Scientist: The target is the protein with UniProt accession Q9P4D8: MDFMKPETVLDLGNIRDALVRMEDTIIFNFIERSQFYASPSVYKVNQFPIPNFDGSFLDWLLSQHERIHSQVRRYDAPDEVPFFPNVLEKTFLPKINYPSVLASYADEINVNKEILKIYTSEIVPGIAAGSGEQEDNLGSCAMADIECLQSLSRRIHFGRFVAEAKFISEGDKIVDLIKKRDVEGIEALITNAEVEKRILDRLLEKGRAYGTDPTLKFTQHIQSKVKPEVIVKIYKDFVIPLTKKVEVDYLLRRLEDEEDDDATQKSGGYVDRFLSSGLY

The starting binder is a 120-residue nanobody: QVQLVESGGGLVQAGGSLRLSCAASGFTFSSYAMAWFRRAPGKEREFVAAIYSSGGSTFYTDSVKGRFTISRDHAKNTVSLQMNSLRPEDTAVYYCAKDWGYEDTYFDYWGQGTRVTVSA

Folding the sequences together gives this model.
Amino acid sequence: MDFMKPETVLDLGNIRDALVRMEDTIIFNFIERSQFYASPSVYKVNQFPIPNFDGSFLDWLLSQHERIHSQVRRYDAPDEVPFFPNVLEKTFLPKINYPSVLASYADEINVNKEILKIYTSEIVPGIAAGSGEQEDNLGSCAMADIECLQSLSRRIHFGRFVAEAKFISEGDKIVDLIKKRDVEGIEALITNAEVEKRILDRLLEKGRAYGTDPTLKFTQHIQSKVKPEVIVKIYKDFVIPLTKKVEVDYLLRRLEDEEDDDATQKSGGYVDRFLSSGLY
Amino acid sequence: QVQLVESGGGLVQAGGSLRLSCAASGFTFSSYAMAWFRRAPGKEREFVAAIYSSGGSTFYTDSVKGRFTISRDHAKNTVSLQMNSLRPEDTAVYYCAKDWGYEDTYFDYWGQGTRVTVSA
Repeated sequence: MDFMKPETVLDLGNIRDALVRMEDTIIFNFIERSQFYASPSVYKVNQFPIPNFDGSFLDWLLSQHERIHSQVRRYDAPDEVPFFPNVLEKTFLPKINYPSVLASYADEINVNKEILKIYTSEIVPGIAAGSGEQEDNLGSCAMADIECLQSLSRRIHFGRFVAEAKFISEGDKIVDLIKKRDVEGIEALITNAEVEKRILDRLLEKGRAYGTDPTLKFTQHIQSKVKPEVIVKIYKDFVIPLTKKVEVDYLLRRLEDEEDDDATQKSGGYVDRFLSSGLY
Repeated sequence: QVQLVESGGGLVQAGGSLRLSCAASGFTFSSYAMAWFRRAPGKEREFVAAIYSSGGSTFYTDSVKGRFTISRDHAKNTVSLQMNSLRPEDTAVYYCAKDWGYEDTYFDYWGQGTRVTVSA
């Protein structure tokens, strides 16, 4: 997938390949985080005397990470969504002009506050090695948390690309539902129970394979507390529902990009604009 | 309405070659993965090959690797299966299938099939 080539980004095969690889990244990050105790002090507001900051240690560390990375164009990329949009700074590198693949409001579709809340309250307790503190490893623990959060954010917000691809492919059906503001109809159109079952079954298989992989056996003996069923439950209860929320929220607004040019609409969709207009 | 029409089947001698074609209409062809399946007499339908729309990702069942090549032509909305070094066990009805799934595979439409017979 190359964000400089729009035709590669909205390809279902490339989208699926990206989503499948994000599963491996998420599972690996959960296994790495499982090496640490829950360490609730990492998430407590003002637990540490951080100068000029009101928040948790994780909040501070992630916000600084995002501020620095914005200066090197990380959040200029279409697939990166910040947890702290207000800390982003102007890049000092030459700007990359990515072709417009997503709708103009795509950066406003952001569920990272919900992800952070669910991660600290539900995911960490489910995957941590134990319920206590690990004061000697607070920085390493928080860095593992950042990897988990960023991989979850990327996976969930990739729903914007899925939604745009679906809009292009299913245009007439989706347009009618958007005009009616039929949220349930849009959710039904984007949902396939057989696909969701295959995702959960694949996650269960991957979780078991990580437990039996010879290259992971030494670390997996320590990581035996992260059951494959916990990973499946996190996907079923949080990742899949939040991804659907992102897709629905994206689709409900999709006609906003078409309204300014309705009189001159070219063939009725992004693919038609891309193929017929020569812009991409 | 989605339509998939296979062609290019026929009788061929073992060791020979055959090229199957599938004409697709009624959907945005470039957005979907395409696959070939086959059904031998009295057997279940089995996966043969699949191709994603860009990036050239292809997948093959083990029994056809190195002998069969799947390809697609976005300008003509066709998917093709080049079958080389054919064996009698390749005798089957070959079906073109369209993938629906965004997060994983789900074949929602199928062609009527084209018969391939490989004689000894």

How does it sit on the target?

Colleague: It has no reliable predicted placement. All structures and outcomes here are computed, with no binding measured. Numbering runs sequentially along each chain, without an antibody scheme.

Scientist: Would a variant with binder substitutions T28->K, G101->A and D104->E be preferred over the start?

Colleague: No, both are predicted to fare equally poorly. Changing CDR1 and CDR3 this way leaves the nanobody unplaced, so the start remains the current lead.

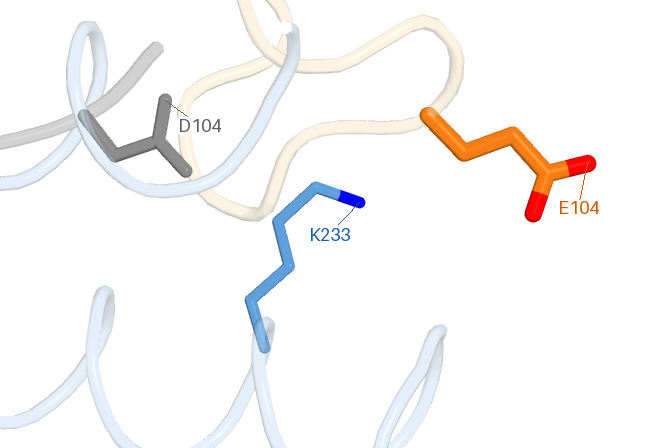
D104->E near target K233, with the old binder laid onto the new pose, the old side chain gray, the new orange and the target blue. The close-ups each come from a single predicted structure, whose polar contacts are dashed; some don't hold up in repeat predictions, and the text doesn't count them.

Scientist: Is the S57->R, Y102->F, D104->E variant worse at binding?

Colleague: No, their predictions are comparably poor. These CDR2 and CDR3 substitutions give no trustworthy contacts and are dropped.

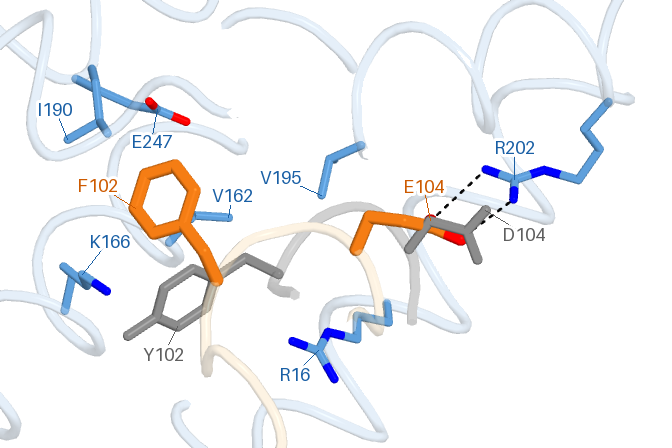
Y102->F and D104->E, with target residues including R16, K166 and R202.

Scientist: With just Y102->F and D104->E, does it lose affinity?

Colleague: No, predicted affinity stays equally poor. Removing a hydroxyl and lengthening an acid in CDR3 doesn't settle the pose, so the start stays.

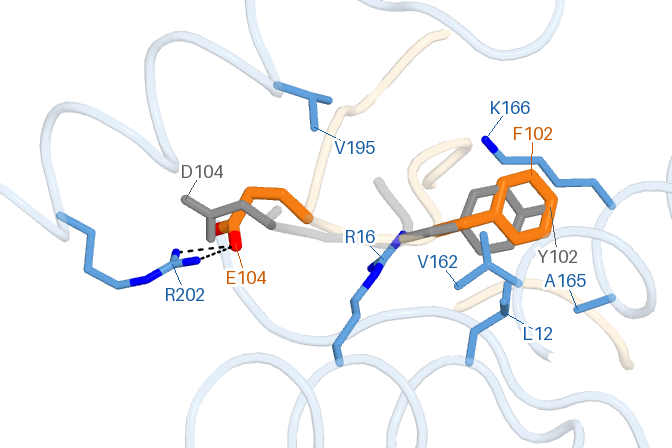
Y102->F and D104->E, with target residues including L12, A165 and R202.

Scientist: Is binding diminished with S30->R, Y102->F and D104->E?

Colleague: No, it is predicted to be greatly enhanced, and this becomes the current lead. A defined pose appears, with CDR1's R30 hydrogen-bonding to the backbone of target L275. Binder F102 rests against target L12, A165, K166 and S169, while binder E104 lies along target R198 and forms a salt bridge with R202. Only S30->R separates this from the previous step, so it makes the difference here, perhaps through arginine's reach. Whether it would suffice alone is unknown.

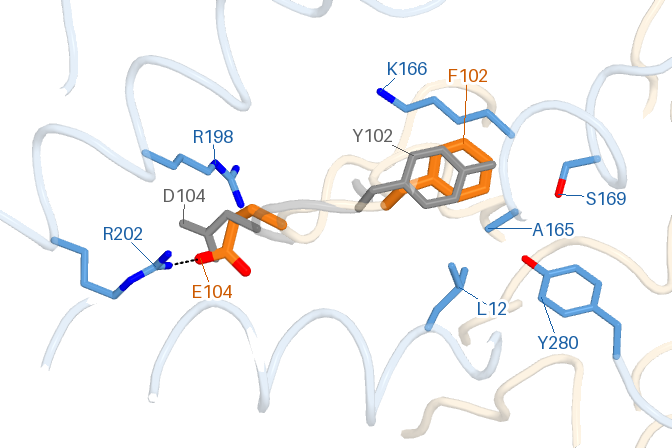
Y102->F and D104->E, with target residues including L12, K166, R198 and R202.

Scientist: If S53->V, F102->M and Y106->S were made, would binding suffer?

Colleague: Yes, predicted binding would suffer badly, so the current lead stands. Beforehand, CDR2's S53 grazes target Y280, while in CDR3, F102 covers the target's L12 patch and Y106 meets target N192, E194 and V195. Afterward, no dependable pose remains. Losing two aromatic rings is a plausible cause, though no substitution is isolated.

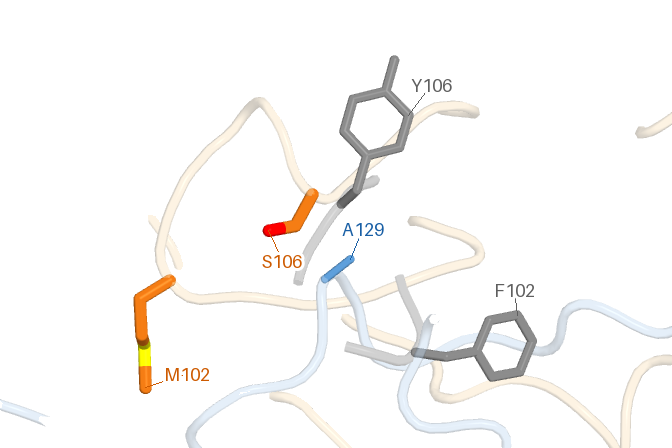
F102->M and Y106->S with target A129, the old binder laid onto the new pose.

Scientist: Say whether A50->Y, S57->R, F59->E and Y109->H together raise binding.

Colleague: They do in the prediction, and all four join the current lead. None of the old residues holds a steady contact. Now CDR2's Y50 hydrogen-bonds to target R16, and its R57 forms a salt bridge with target D17. Binder E59 in CDR2 and H109 in CDR3 remain unengaged. Longer side chains reaching that charged pair probably explain the gain, but the credit can't be divided.

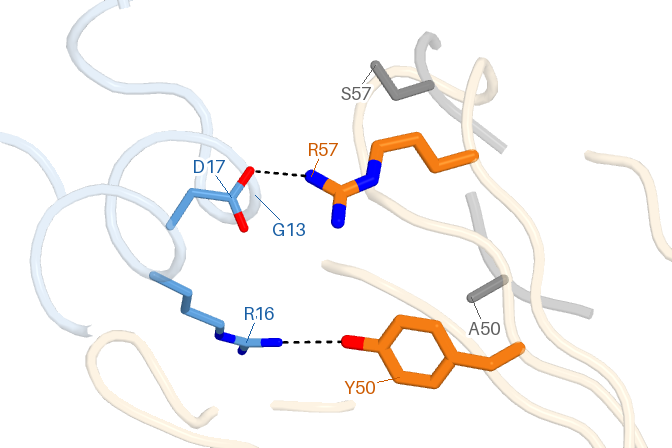
S57->R and A50->Y with target G13, R16 and D17.

Scientist: Would A33->G be preferred for engaging the target?

Colleague: No, the current lead is predicted to bind better and stays. CDR1's A33 brushes target L12, and glycine loses that touch. Binder Y50 and G101 also lose hydrogen bonds to target R16. Binder F102 moves from target L12 to V162 and I190, and binder W100 gains a backbone hydrogen bond to target K166. The cost may come from this wider rearrangement.

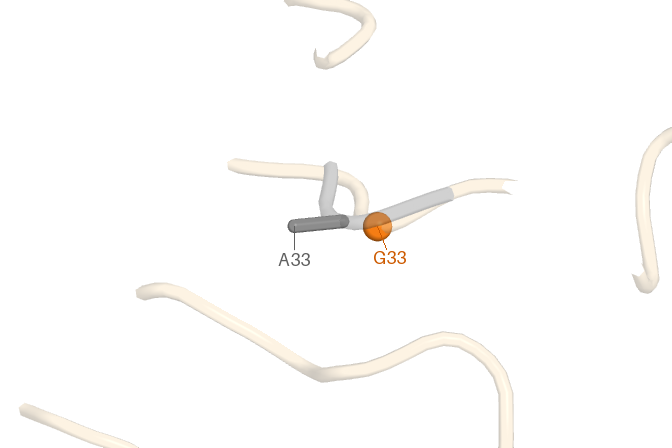
A33->G, with no target residue close enough to draw.

Scientist: Is G56->S worse at binding than the current lead?

Colleague: No, they're predicted to be comparable. Neither residue at this CDR2 position steadily touches the target, and glycine is retained.

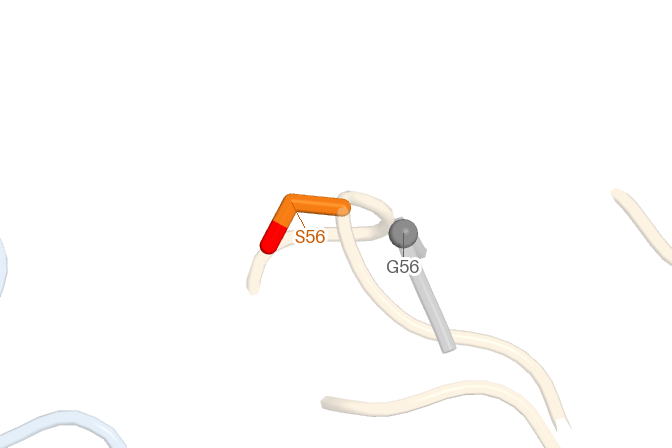
G56->S, with no target residue near enough to show.

Scientist: Does the S31->M, A33->G variant lose affinity?

Colleague: No, it gains predicted affinity and becomes the current lead. In CDR1, S31 meets only target S169, whereas M31 also reaches I168, a suitable partner for a greasy side chain. Binder T28 now rests on target S169 and hydrogen-bonds to its backbone, and binder position 33 still skims target L12. Since A33->G alone is unfavorable, methionine accounts for the turnaround, perhaps by anchoring the loop.

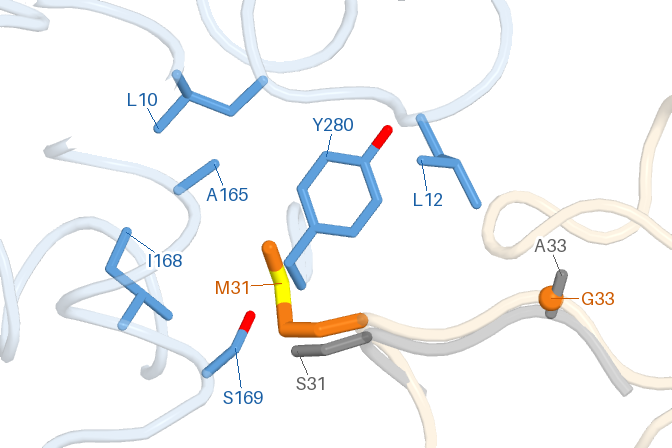
S31->M and A33->G, with target residues including L12, I168 and S169.

Scientist: Is binding diminished with T28->K?

Colleague: No, modelled binding is about the same, and threonine stays. Lysine at this CDR1 position still lies against target S169, while the hydrogen bond moves from that residue's backbone to I168's, apparently an even trade.

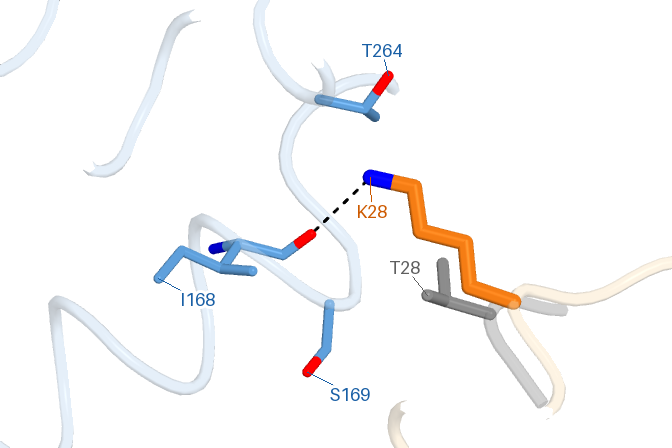
T28->K with target I168, S169 and T264.

Scientist: If M31->S, G33->A and T105->V were made, would binding suffer?

Colleague: Yes, the predicted loss is large, so none is kept. Binder S31 only grazes target S169, and A33 has no steady contact. Binder T28 lets go of target S169, and binder S54 of target D11. In CDR3, V105 keeps the backbone hydrogen bond to target R198 but, lacking threonine's hydroxyl, merely leans on target R16 instead of hydrogen-bonding. Binder W100 and F102 gain the same contacts as with A33->G alone. The two reversions undo a more modest gain, so valine probably adds its own cost.

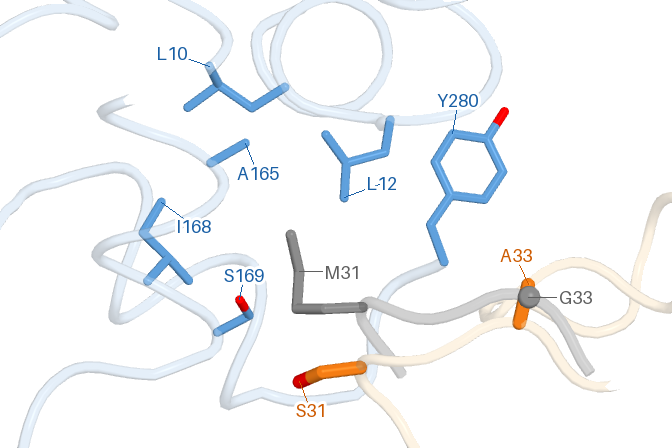
M31->S and G33->A, with target residues including L12, I168 and S169.

Scientist: Say whether F27->R with M31->S and G33->A raises binding.

Colleague: It doesn't; predicted binding falls sharply, and the current lead holds. The placement becomes unreliable, with binder M31's grip on target I168 and S169 gone. Only F27->R distinguishes this from the earlier, well-placed lead with S31 and A33. CDR1's F27 has no steady target contact, so contacts don't explain its importance; its ring may support the loop's shape.

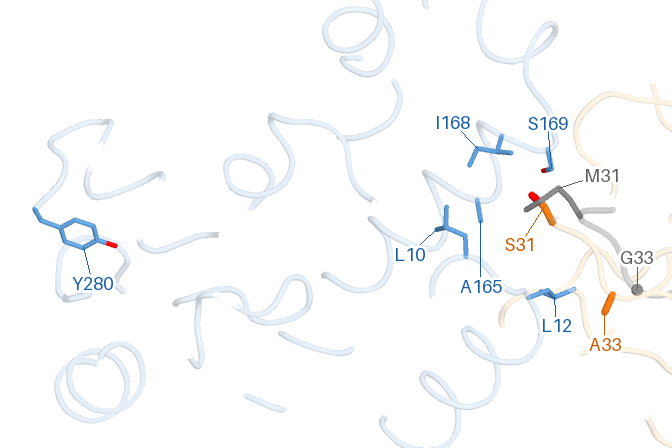
M31->S and G33->A, with target residues including A165, I168 and S169.

Scientist: Would M31->S with E59->D be preferred?

Colleague: No, the current lead is expected to bind better and is kept. Binder S31 touches target S169 but misses I168, while binder position 59 stays unengaged. Binder T28 loses target S169, binder Y50 loses its hydrogen bond to target R16, and binder W100 and F102 again gain those alternative contacts. This resembles A33->G alone, suggesting that losing methionine is the main cost.

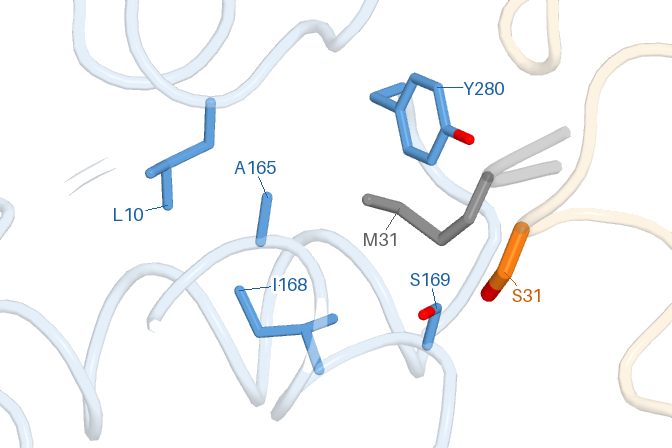
M31->S, with target residues including I168 and S169.

Scientist: Is the R30->V, W100->T, G101->L variant worse at binding?

Colleague: Yes, it is predicted to be worse and is set aside. In CDR3, W100 spreads across target I190, T191, N192 and V195, whereas T100 offers a backbone hydrogen bond to target R16. Binder L101 trades glycine's backbone bond to that arginine for packing against target L12, K166 and E170. Binder R30 has no steady contact by now, while V30 touches target Y280.

Elsewhere, binder M31 reaches target L275, and binder S53 and S54 gain hydrogen bonds to target D11. However, binder T28 stops packing against target S169, Y50 loses target R16, and F102 loses target L12. The missing tryptophan surface and crowding by leucine may outweigh the gains.

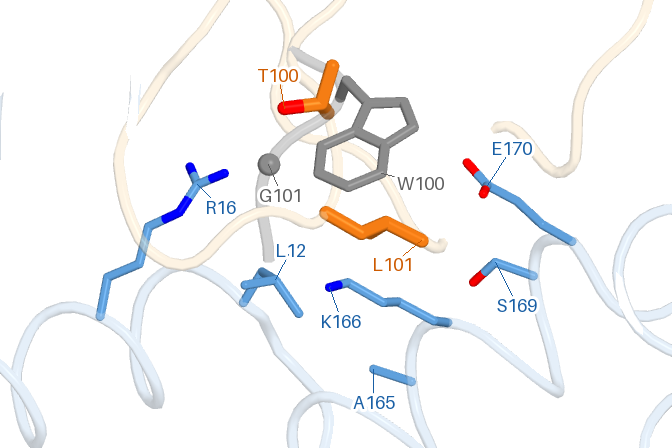
G101->L and W100->T near target L12, R16, K166 and E170, the old binder laid onto the new pose.

Scientist: Which design is best overall?

Colleague: The one carrying S30->R, S31->M, A33->G, A50->Y, S57->R, F59->E, Y102->F, D104->E and Y109->H: QVQLVESGGGLVQAGGSLRLSCAASGFTFRMYGMAWFRRAPGKEREFVAYIYSSGGRTEYTDSVKGRFTISRDHAKNTVSLQMNSLRPEDTAVYYCAKDWGFEETYFDHWGQGTRVTVSA

It is predicted to bind far better than the start, with moderate confidence in its interface.

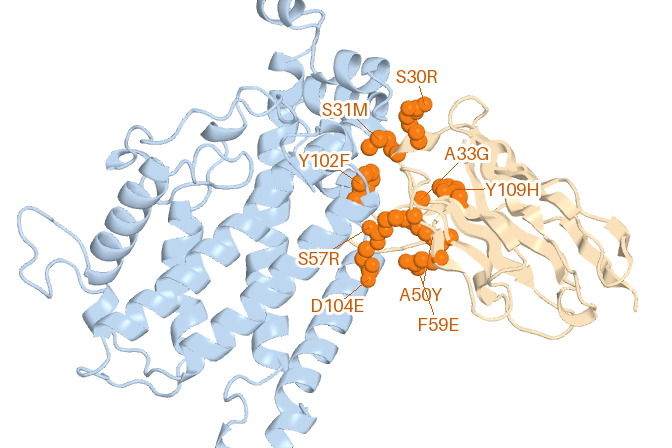
The final complex, with the target pale blue, the binder pale orange and side chains differing from the start as orange spheres.

Scientist: What does this target want from a binder?

Colleague: The predictions favor a CDR3 that lays aromatic W100, F102 and Y106 across a mostly helical site. Its acids, E103 and E104, pair with target K166 and R202, although the former sits near the like charge of target E247. Target R16 favors polar partners: binder D99, the hydroxyls of Y50 and T105, and the backbones of G101 and F102.

Around that center, the predictions favor hydrophobic binder M31 against target I168 and positive binder R57 against target D17. Binder R30 helps establish the pose, though its contact doesn't persist. Binder positions 28 and 56 tolerate lysine and serine, respectively.

They disfavor arginine at binder position 27 and glycine at 33 without M31. With less certainty, since those substitutions come in groups, they also argue against stripping CDR3's aromatic rings, adding bulk at 101 or removing the hydroxyl at 105.